Editing a nanobody against galactose oxidase

The target is galactose oxidase from Actinomycetes, possibly a single domain of it.

Target sequence: MTYHGEVVIIGGATGNTDDASNKVFVLRGGGWVELPTLRHARWAAAAAVVGDELVVVGGQNANQLVPQTEVFDGSSWKDAANMPTPREHLAAVSDGSYVYTIGGRFLSADRASAAFERFDPKSGAWIKLLSMPTSDESFGAAFLDGRIVVVGGEEPTQVLGVAEMYDIADGKWSTLPPMPTPRHGQVVATVGNTVYCIDGANRTSRQGAIATIEALDFS

Starting nanobody binder, numbered sequentially along the chain: EVQLVESGGGLVQAGGSLRLSCAASGSTSENRIMRWYRQAPGKQRELVASISYEGIKWYVDSVKGRFTISRDNAENTLYLQMNSLKPEDTAVYYCWDGDLKNYDDEYWGQGTQVTVSS

Backbone model:
């Protein structure tokens, strides 16, 4: 992800174990520089930027969900209120004021979640929003012009082509045309009125890497 | 029941343009998706682009920036504007109509040939 125009890596798994890292790295001058560490080590967490703050939510460590929300102000990490429904392999996006946490799972590929919860960094409060139509994990998510778009994802035996949209003003989910190529673990980026779905995998787990780009156009 | 009739195919030189049309008969609803597929000789049929009733569109990598899908809901007609055509775009192009909620509720056109000469 990006924070203040710089690429940031937050936490992650340590080797092939369930143990998580608390390290945070920023890409500067062609090399990785360590930032202050997370207070709670986590992998498969999500992050979003609101103003000058980097918000980190969810994830897992030692086969347990990490319920703590952490906020980075540019100098240090602080705890905020725990997630109402702790999850890992979730997504997070910001509308500029709030952080929306989307889907994920409960420590198992067959325990996908449809949870949809919003964090207000000003008040430190969470609220539960209308659940996703489809429980999903390892999907791509983007914010575009008052809308939250969710594409792809993974189930135990298949990759999803599902595309769904939440209209923030209306408080409603709707179904979009499915992805041309179902995938999980893709990078999602928004440019103008288009959401680009880049790379990822077309088979479950870490198999079936693909190098294609598909474009979802809202113009 | 939906019937789909494609038109606008033909022979064109590389760099040229064509506009395909697909006239759909029968009822439409906000749940209908329309798509263009193509099948080159000896290859499998592939998706080119899709469009929702509201005009939300997907494009595959090979055509993005060159092809534009659109639909006219009042005339129940699907279009594909194909610009900067390449010999690799040579194929039979098929119109497709289906329901967002019922994957078995789909219809295919008969196809229209597009040939791009170098």
């Amino acid at each position: 992800m990006t924070y203040h125009g710089e690429v940031v890596i937050i936490g992650g798994a340590t080797g092939n174990t369930d143990d998580a890292s608390n390290k945070v790295f920023v890409l500067r001058g062609g090399g990785w520089v360590e930032l202050p560490t997370l207070r709670h080590a986590r992998w498969a967490a999500a992050a979003a930027v609101v103003g000058d703050e980097l918000v980190v939510v969810g994830g897992q460590n030692a086969n347990q969900l990490v319920p703590q929300t952490e906020v980075f102000d540019g100098s240090s990490w602080k705890d905020a209120a725990n997630m109402p429904t702790p999850r890992e392999h979730l997504a997070a996006v910001s509308d500029g004021s709030y952080v929306y946490t989307i889907g994920g799972r409960f420590l198992s590929a067959d325990r996908a979640s449809a949870a949809f919860e919003r964090f207000d960094p000003k008040s430190g409060a969470w609220i539960k929003l209308l659940s996703m139509p489809t429980s999903d994990e390892s999907f791509g998510a983007a914010f575009l012009d008052g809308r939250i778009v969710v594409v792809g994802g993974e189930e135990p035996t298949q990759v999803l082509g599902v595309a769904e949209m939440y209209d923030i003003a209306d408080g409603k989910w709707s179904t979009l045309p499915p992805m041309p190529t179902p995938r999980h673990g893709q990078v999602v980026a928004t440019v103008g009125n288009t959401v680009y779905c880049i790379d990822g995998a077309n088979r479950t787990s870490r198999q079936g890497a693909i190098a294609t780009i598909e474009a979802l156009d809202f113009s | 029941e939906v019937q789909l009739v494609e038109s606008g195919g033909g022979l064109v030189q590389a760099g040229g343009s064509l506009r395909l049309s697909c006239a759909a008969s029968g009822s439409t609803s906000e749940n209908r998706i329309m798509r263009w597929y193509r099948q080159a000789p000896g290859k499998q049929r592939e998706l080119v682009a899709s469009i929702s009733y509201e005009g939300i569109k997907w494009y595959v990598d090979s055509v993005k920036g060159r092809f534009t899908i659109s639909r006219d809901n009042a005339e129940n007609t699907l279009y594909l504007q194909m610009n900067s055509l390449k010999p690799e775009d040579t194929a039979v192009y098929y119109c497709w109509d289906g329901d967002l909620k019922n994957y078995d509720d789909e219809y295919w056109g008969q196809g229209t040939q597009v040939t791009v000469s170098s």

All structures and binding effects here are computed; none is measured.

Round 1. The binder's I33 in CDR1 and S52 in CDR2 rest against target P177, while its K57 hydrogen-bonds to the backbone of target D217 and S219. Following I33F, S52A and K57L, how does predicted binding compare with the start? Prediction: It is far worse, and the starting design stays. The variant cannot be placed reliably on the target, so no contacts explain the loss.

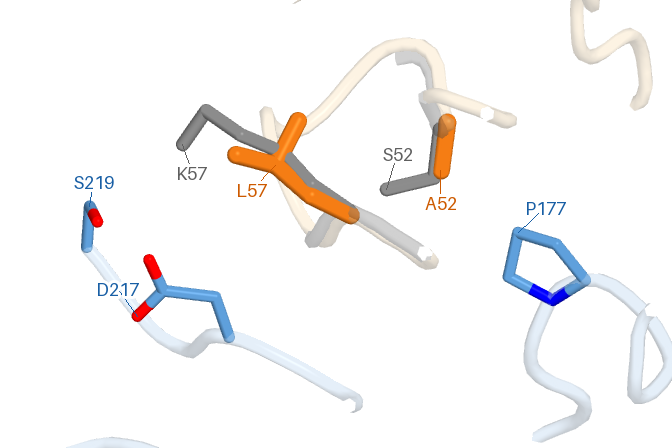
K57L and S52A near target P177, D217 and S219, with old side chains gray, new ones orange and target residues blue. Here and below, any dashes link polar atoms that lie close in one sampled model; the text goes by what most predictions agree on, which may be fewer bonds.

Round 2. Binder W58 lies against target V151, P177 to P180, C197 and E214 to L216, and hydrogen-bonds to the P177 and P178 backbone. Its neighbours K57 and Y59 pair backbones with target D217 and A215. What do K57Q, W58F and Y59H do to modelled affinity? Prediction: They lower it sharply and are dropped. The pose is uncertain, but phenylalanine is smaller than tryptophan and lacks its ring NH, which may contribute.

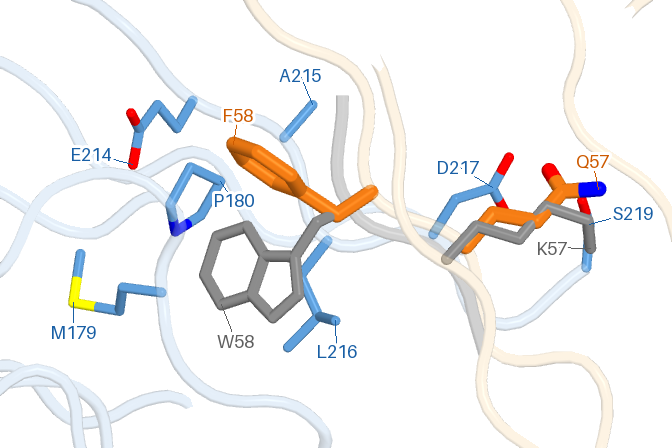
W58F and K57Q, overlaid on the earlier pose, near target M179, P180, L216 and D217.

Round 3. Binder I56 touches target L216 and F218, and L100 in CDR3 touches target T175. Is the I56L, L100H variant expected to bind more tightly than the best design so far? Prediction: No, binding is much weaker, and neither edit is kept. No dependable pose emerges; altered branching at 56 or a polar ring at 100 could disturb the fit.

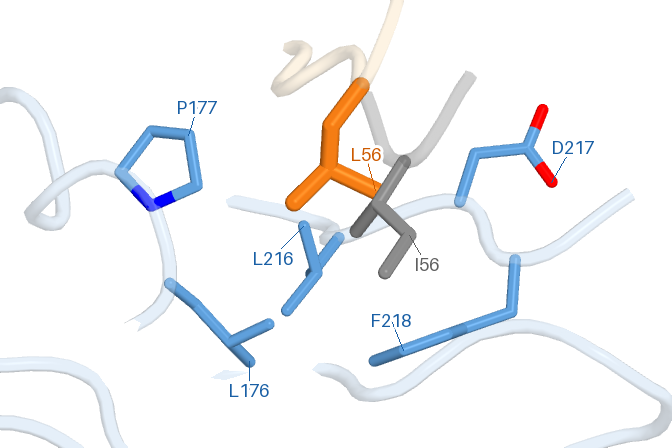
I56L near target L176, L216 and F218.

Round 4. Binder S52 meets target P177, and binder I56 meets the hydrophobic pair L216 and F218. Following S52G and I56L, how does computed binding compare with the best design so far? Prediction: It is worse, with no clear pose, and the edits are discarded. The loss is smaller than in round 3, suggesting that alongside I56L, S52G costs less than L100H.

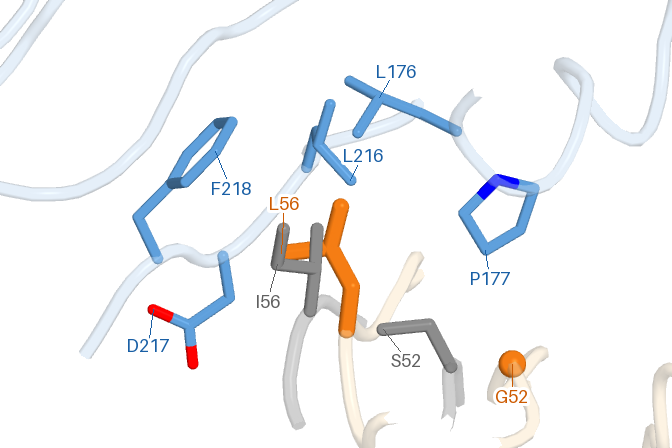
I56L and S52G near target P177, L216 and F218.

Round 5. In CDR2, S52 touches target P177, I56 touches target L216 and F218, and Y59 bonds to the target's A215 backbone. What do S52G, I56F and Y59S do to predicted affinity? Prediction: They reduce it greatly and are set aside. The new contacts are unresolved, though glycine and serine might leave this segment too flexible.

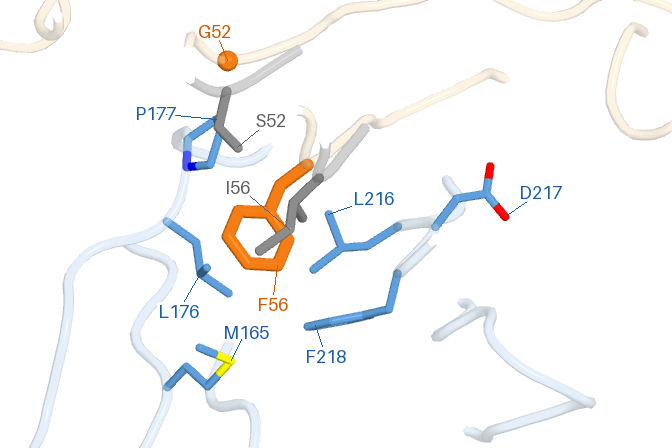
I56F and S52G near target M165, P177, L216 and F218.

Round 6. The binder's S52 and L100 sit against target P177 and T175, respectively. Does the S52N, L100F variant bind more tightly in the model? Prediction: No, it binds far more weakly, so the start remains. Both replacements are bulkier and might crowd this stretch of the target, but there is no trustworthy pose to check.

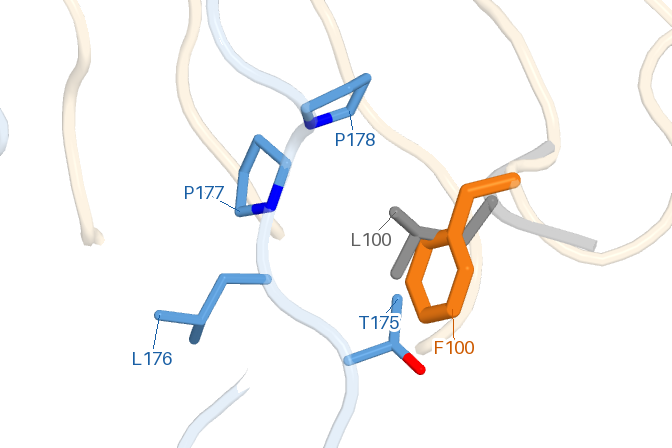
L100F, overlaid on the earlier pose, near target T175 to P178.

Round 7. Binder S52 contacts target P177, and binder Y59 shares a backbone hydrogen bond with target A215. Following S52L and Y59V, how does predicted binding compare with the best design so far? Prediction: It is much worse, and both edits are dropped. Valine can in principle make the same backbone bond, and without a settled pose the cause stays open.

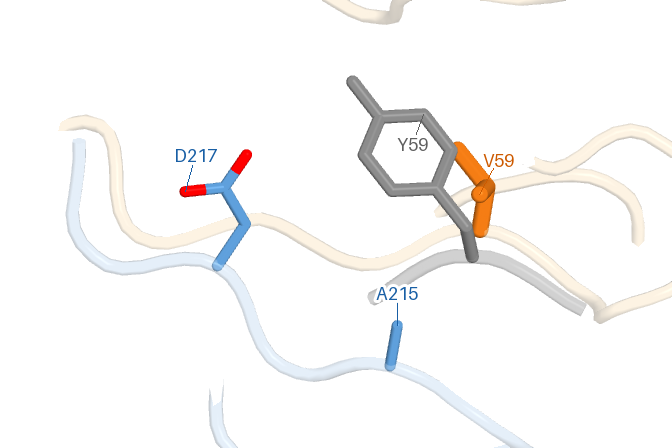
Y59V, overlaid on the earlier pose, near target A215 and D217.

Round 8. R35 in CDR1 only grazes target P178, while binder I56 leans on target L216 and F218. What do R35F and I56F do to computed affinity? Prediction: They lower it steeply and are not kept. The binder's placement is uncertain. I56F also appears in round 5, so a ring may fit poorly here, although neither round isolates it.

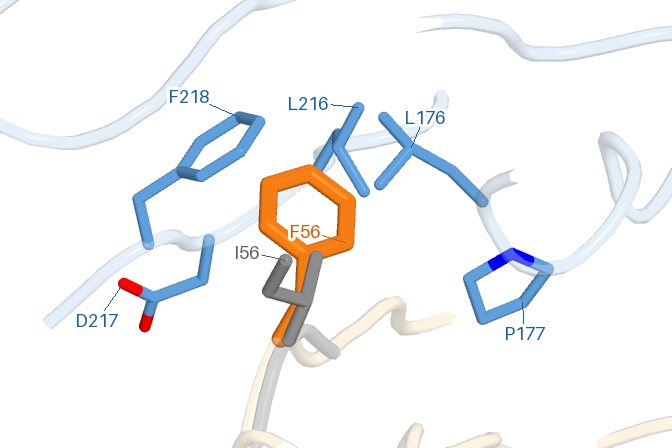
I56F, overlaid on the earlier pose, near target L176, L216 and F218.

Round 9. Binder W58 spans the target's proline-rich loop and the strand around A215, where binder Y59 also bonds. Is the W58Y, Y59R variant expected to bind more tightly? Prediction: No, binding is far weaker, with no reliable pose, and the start stands. As in round 2, a smaller ring may cover too little surface, but position 59 changes both times.

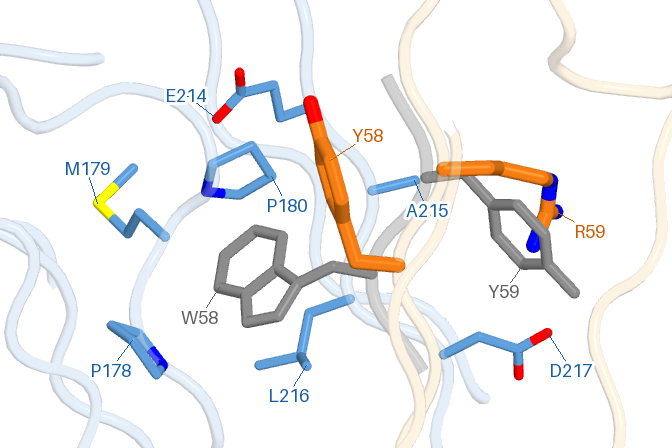
W58Y and Y59R, overlaid on the earlier pose, near target P178, P180, A215 and D217.

Round 10. Binder S52 touches target P177, binder I56 touches L216 and F218, and K101 in CDR3 has no lasting target contact. Following S52R, I56P and K101D, how does modelled binding compare with the best design so far? Prediction: It is better, and all three edits carry forward. R52 still meets target P177, while P56 keeps target L216 and F218 and adds L176 and P177. D101 makes no stable contact. Elsewhere, binder I33 shifts from target P177 to P178, and binder R35 and L47 gain target P180 and E214, respectively; binder V60 and K64 lose target P180 and Y196. Proline's compact ring plausibly suits this hydrophobic patch and stiffens CDR2, but no single edit can take the credit.

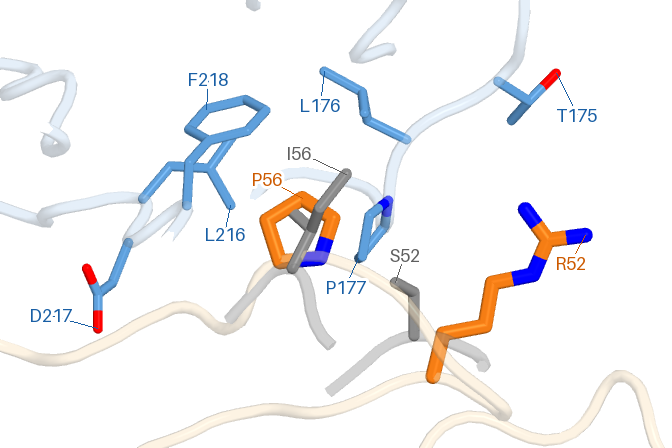
I56P and S52R near target L176, P177, L216 and F218.

Round 11. Binder Y59 now touches target D217 as well as bonding to A215, and binder L100 rests on target P178. What do Y59F and L100Q do to predicted affinity? Prediction: They raise it greatly, and both are kept. F59 and Q100 retain their predecessors' contacts. The visible gain is at binder R52, which adds hydrogen bonds to target T175 and the L176 backbone and lies against L176. Losing a hydroxyl at 59 or adding an amide at 100 may let the arginine settle, though the edited residues' own contacts do not explain the gain.

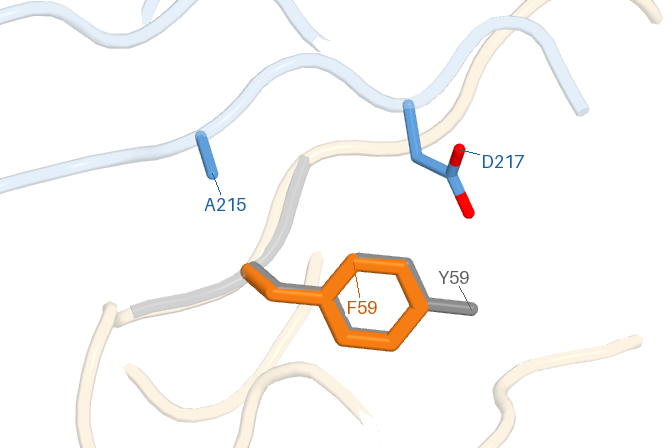
Y59F near target A215 and D217.

Round 12. Binder R52 hydrogen-bonds to target T175 and L176, binder P56 nestles among L176, P177, L216 and F218, and binder F59 meets A215 and D217. Does the R52G, P56W, F59Y variant bind more tightly in the model? Prediction: No, it binds much more weakly, and the round 11 design stays. The pose is unresolved, but glycine has no side chain to bond with, and tryptophan may overfill proline's space.

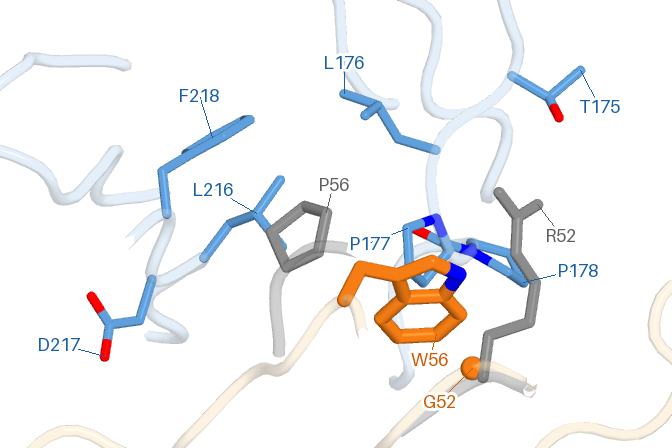
P56W and R52G, overlaid on the earlier pose, near target T175, L176, P177 and F218.

Round 13. In CDR2, E54 just brushes target P177, while F59 bonds to target A215 and lies against D217. Following E54F and F59G, how does computed binding compare with the best design so far? Prediction: It is far worse, and the edits are discarded. No firm contacts can be assigned; glycine at 59 might loosen the backbone pairing as well as removing the ring.

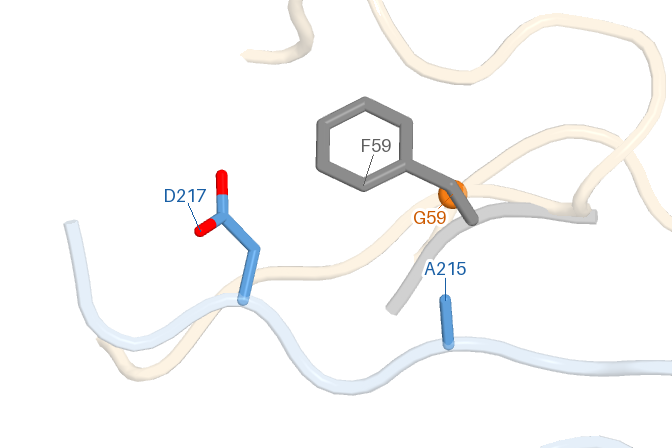
F59G, overlaid on the earlier pose, near target A215 and D217.

Round 14. Binder P56 bridges target L176 and P177 to L216 and F218, and binder F59 adjoins A215 and D217. What do P56A and F59G do to expected affinity? Prediction: They cut it sharply and are dropped. Both remove nonpolar surface and free the backbone, a plausible cost that the uncertain pose cannot confirm.

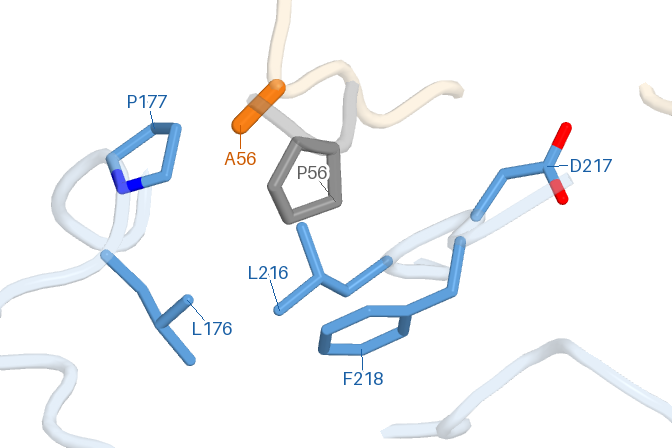
P56A, overlaid on the earlier pose, near target L176, P177, L216 and F218.

Round 15. Binder R52 engages target T175 to P177, binder P56 covers the patch around L216, and binder F59 contacts A215 and D217. Is the R52S, P56I, F59Y variant predicted to bind more tightly than the best design so far? Prediction: No, binding is far weaker, with no dependable pose, and the edits are not kept. This variant differs from the start only by L100Q and K101D, so those CDR3 edits appear insufficient on their own.

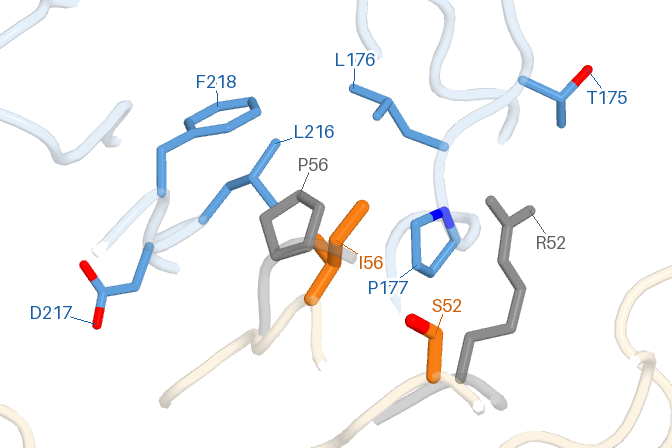
P56I and R52S near target T175, L176, P177 and F218.

Round 16. Binder E54 skims target P177, binder W58 lies across the loop and strand, and binder F59 meets target A215 and D217. Following E54D, W58Y and F59Y, how does modelled binding compare with the best design so far? Prediction: It is much worse, and none is carried forward. The new contacts are unknown. Losing tryptophan's broad surface is a likely contributor, though the restored hydroxyl at 59 or the shorter acid at 54 could also matter.

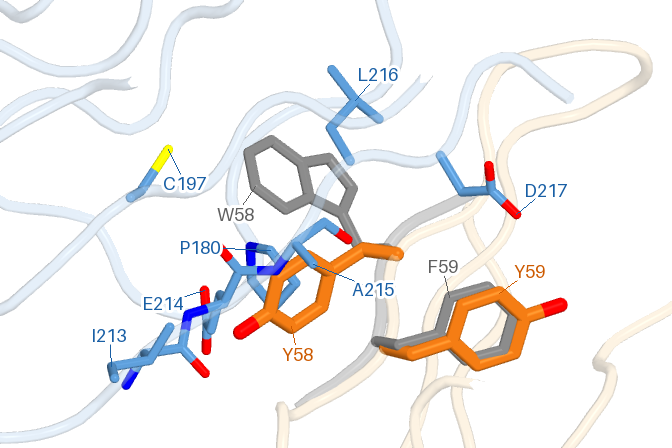
W58Y and F59Y, overlaid on the earlier pose, near target P180, C197, A215 and D217.

The overall best is the round 11 design, carrying S52R, I56P, Y59F, L100Q and K101D. It is predicted to bind far better than the start, and its interface is modelled with confidence.

Final sequence: EVQLVESGGGLVQAGGSLRLSCAASGSTSENRIMRWYRQAPGKQRELVASIRYEGPKWFVDSVKGRFTISRDNAENTLYLQMNSLKPEDTAVYYCWDGDQDNYDDEYWGQGTQVTVSS

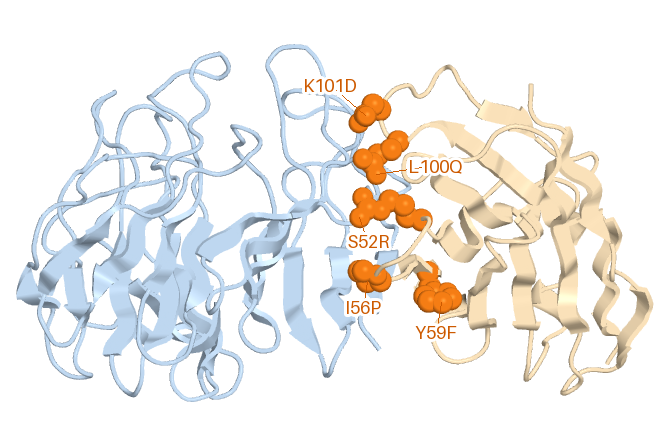
The whole final complex, with the target pale blue, the binder pale orange and side chains that differ from the start as orange spheres.

The predictions favor a binder whose CDR2 bridges the target's T175 to P180 stretch and its I213 to D217 strand. At the centre is W58, with broad packing and hydrogen bonds to the target backbone. Around it, they favor a combination of a long hydrogen-bond donor at 52 (arginine), a compact, rigid residue at 56 (proline) and a nonpolar ring at 59 (phenylalanine), together with Q100 against target P178. Binder K57, F59 and D61 pair backbones with target D217, A215 and I213, while binder I33, R35, L47 and K64 add supporting contacts.

The predictions argue against smaller rings at 58, large aromatics at 56, glycine at 52 or 59, and undoing the CDR2 edits together. Because every round changes several residues, these preferences are inferred from combinations.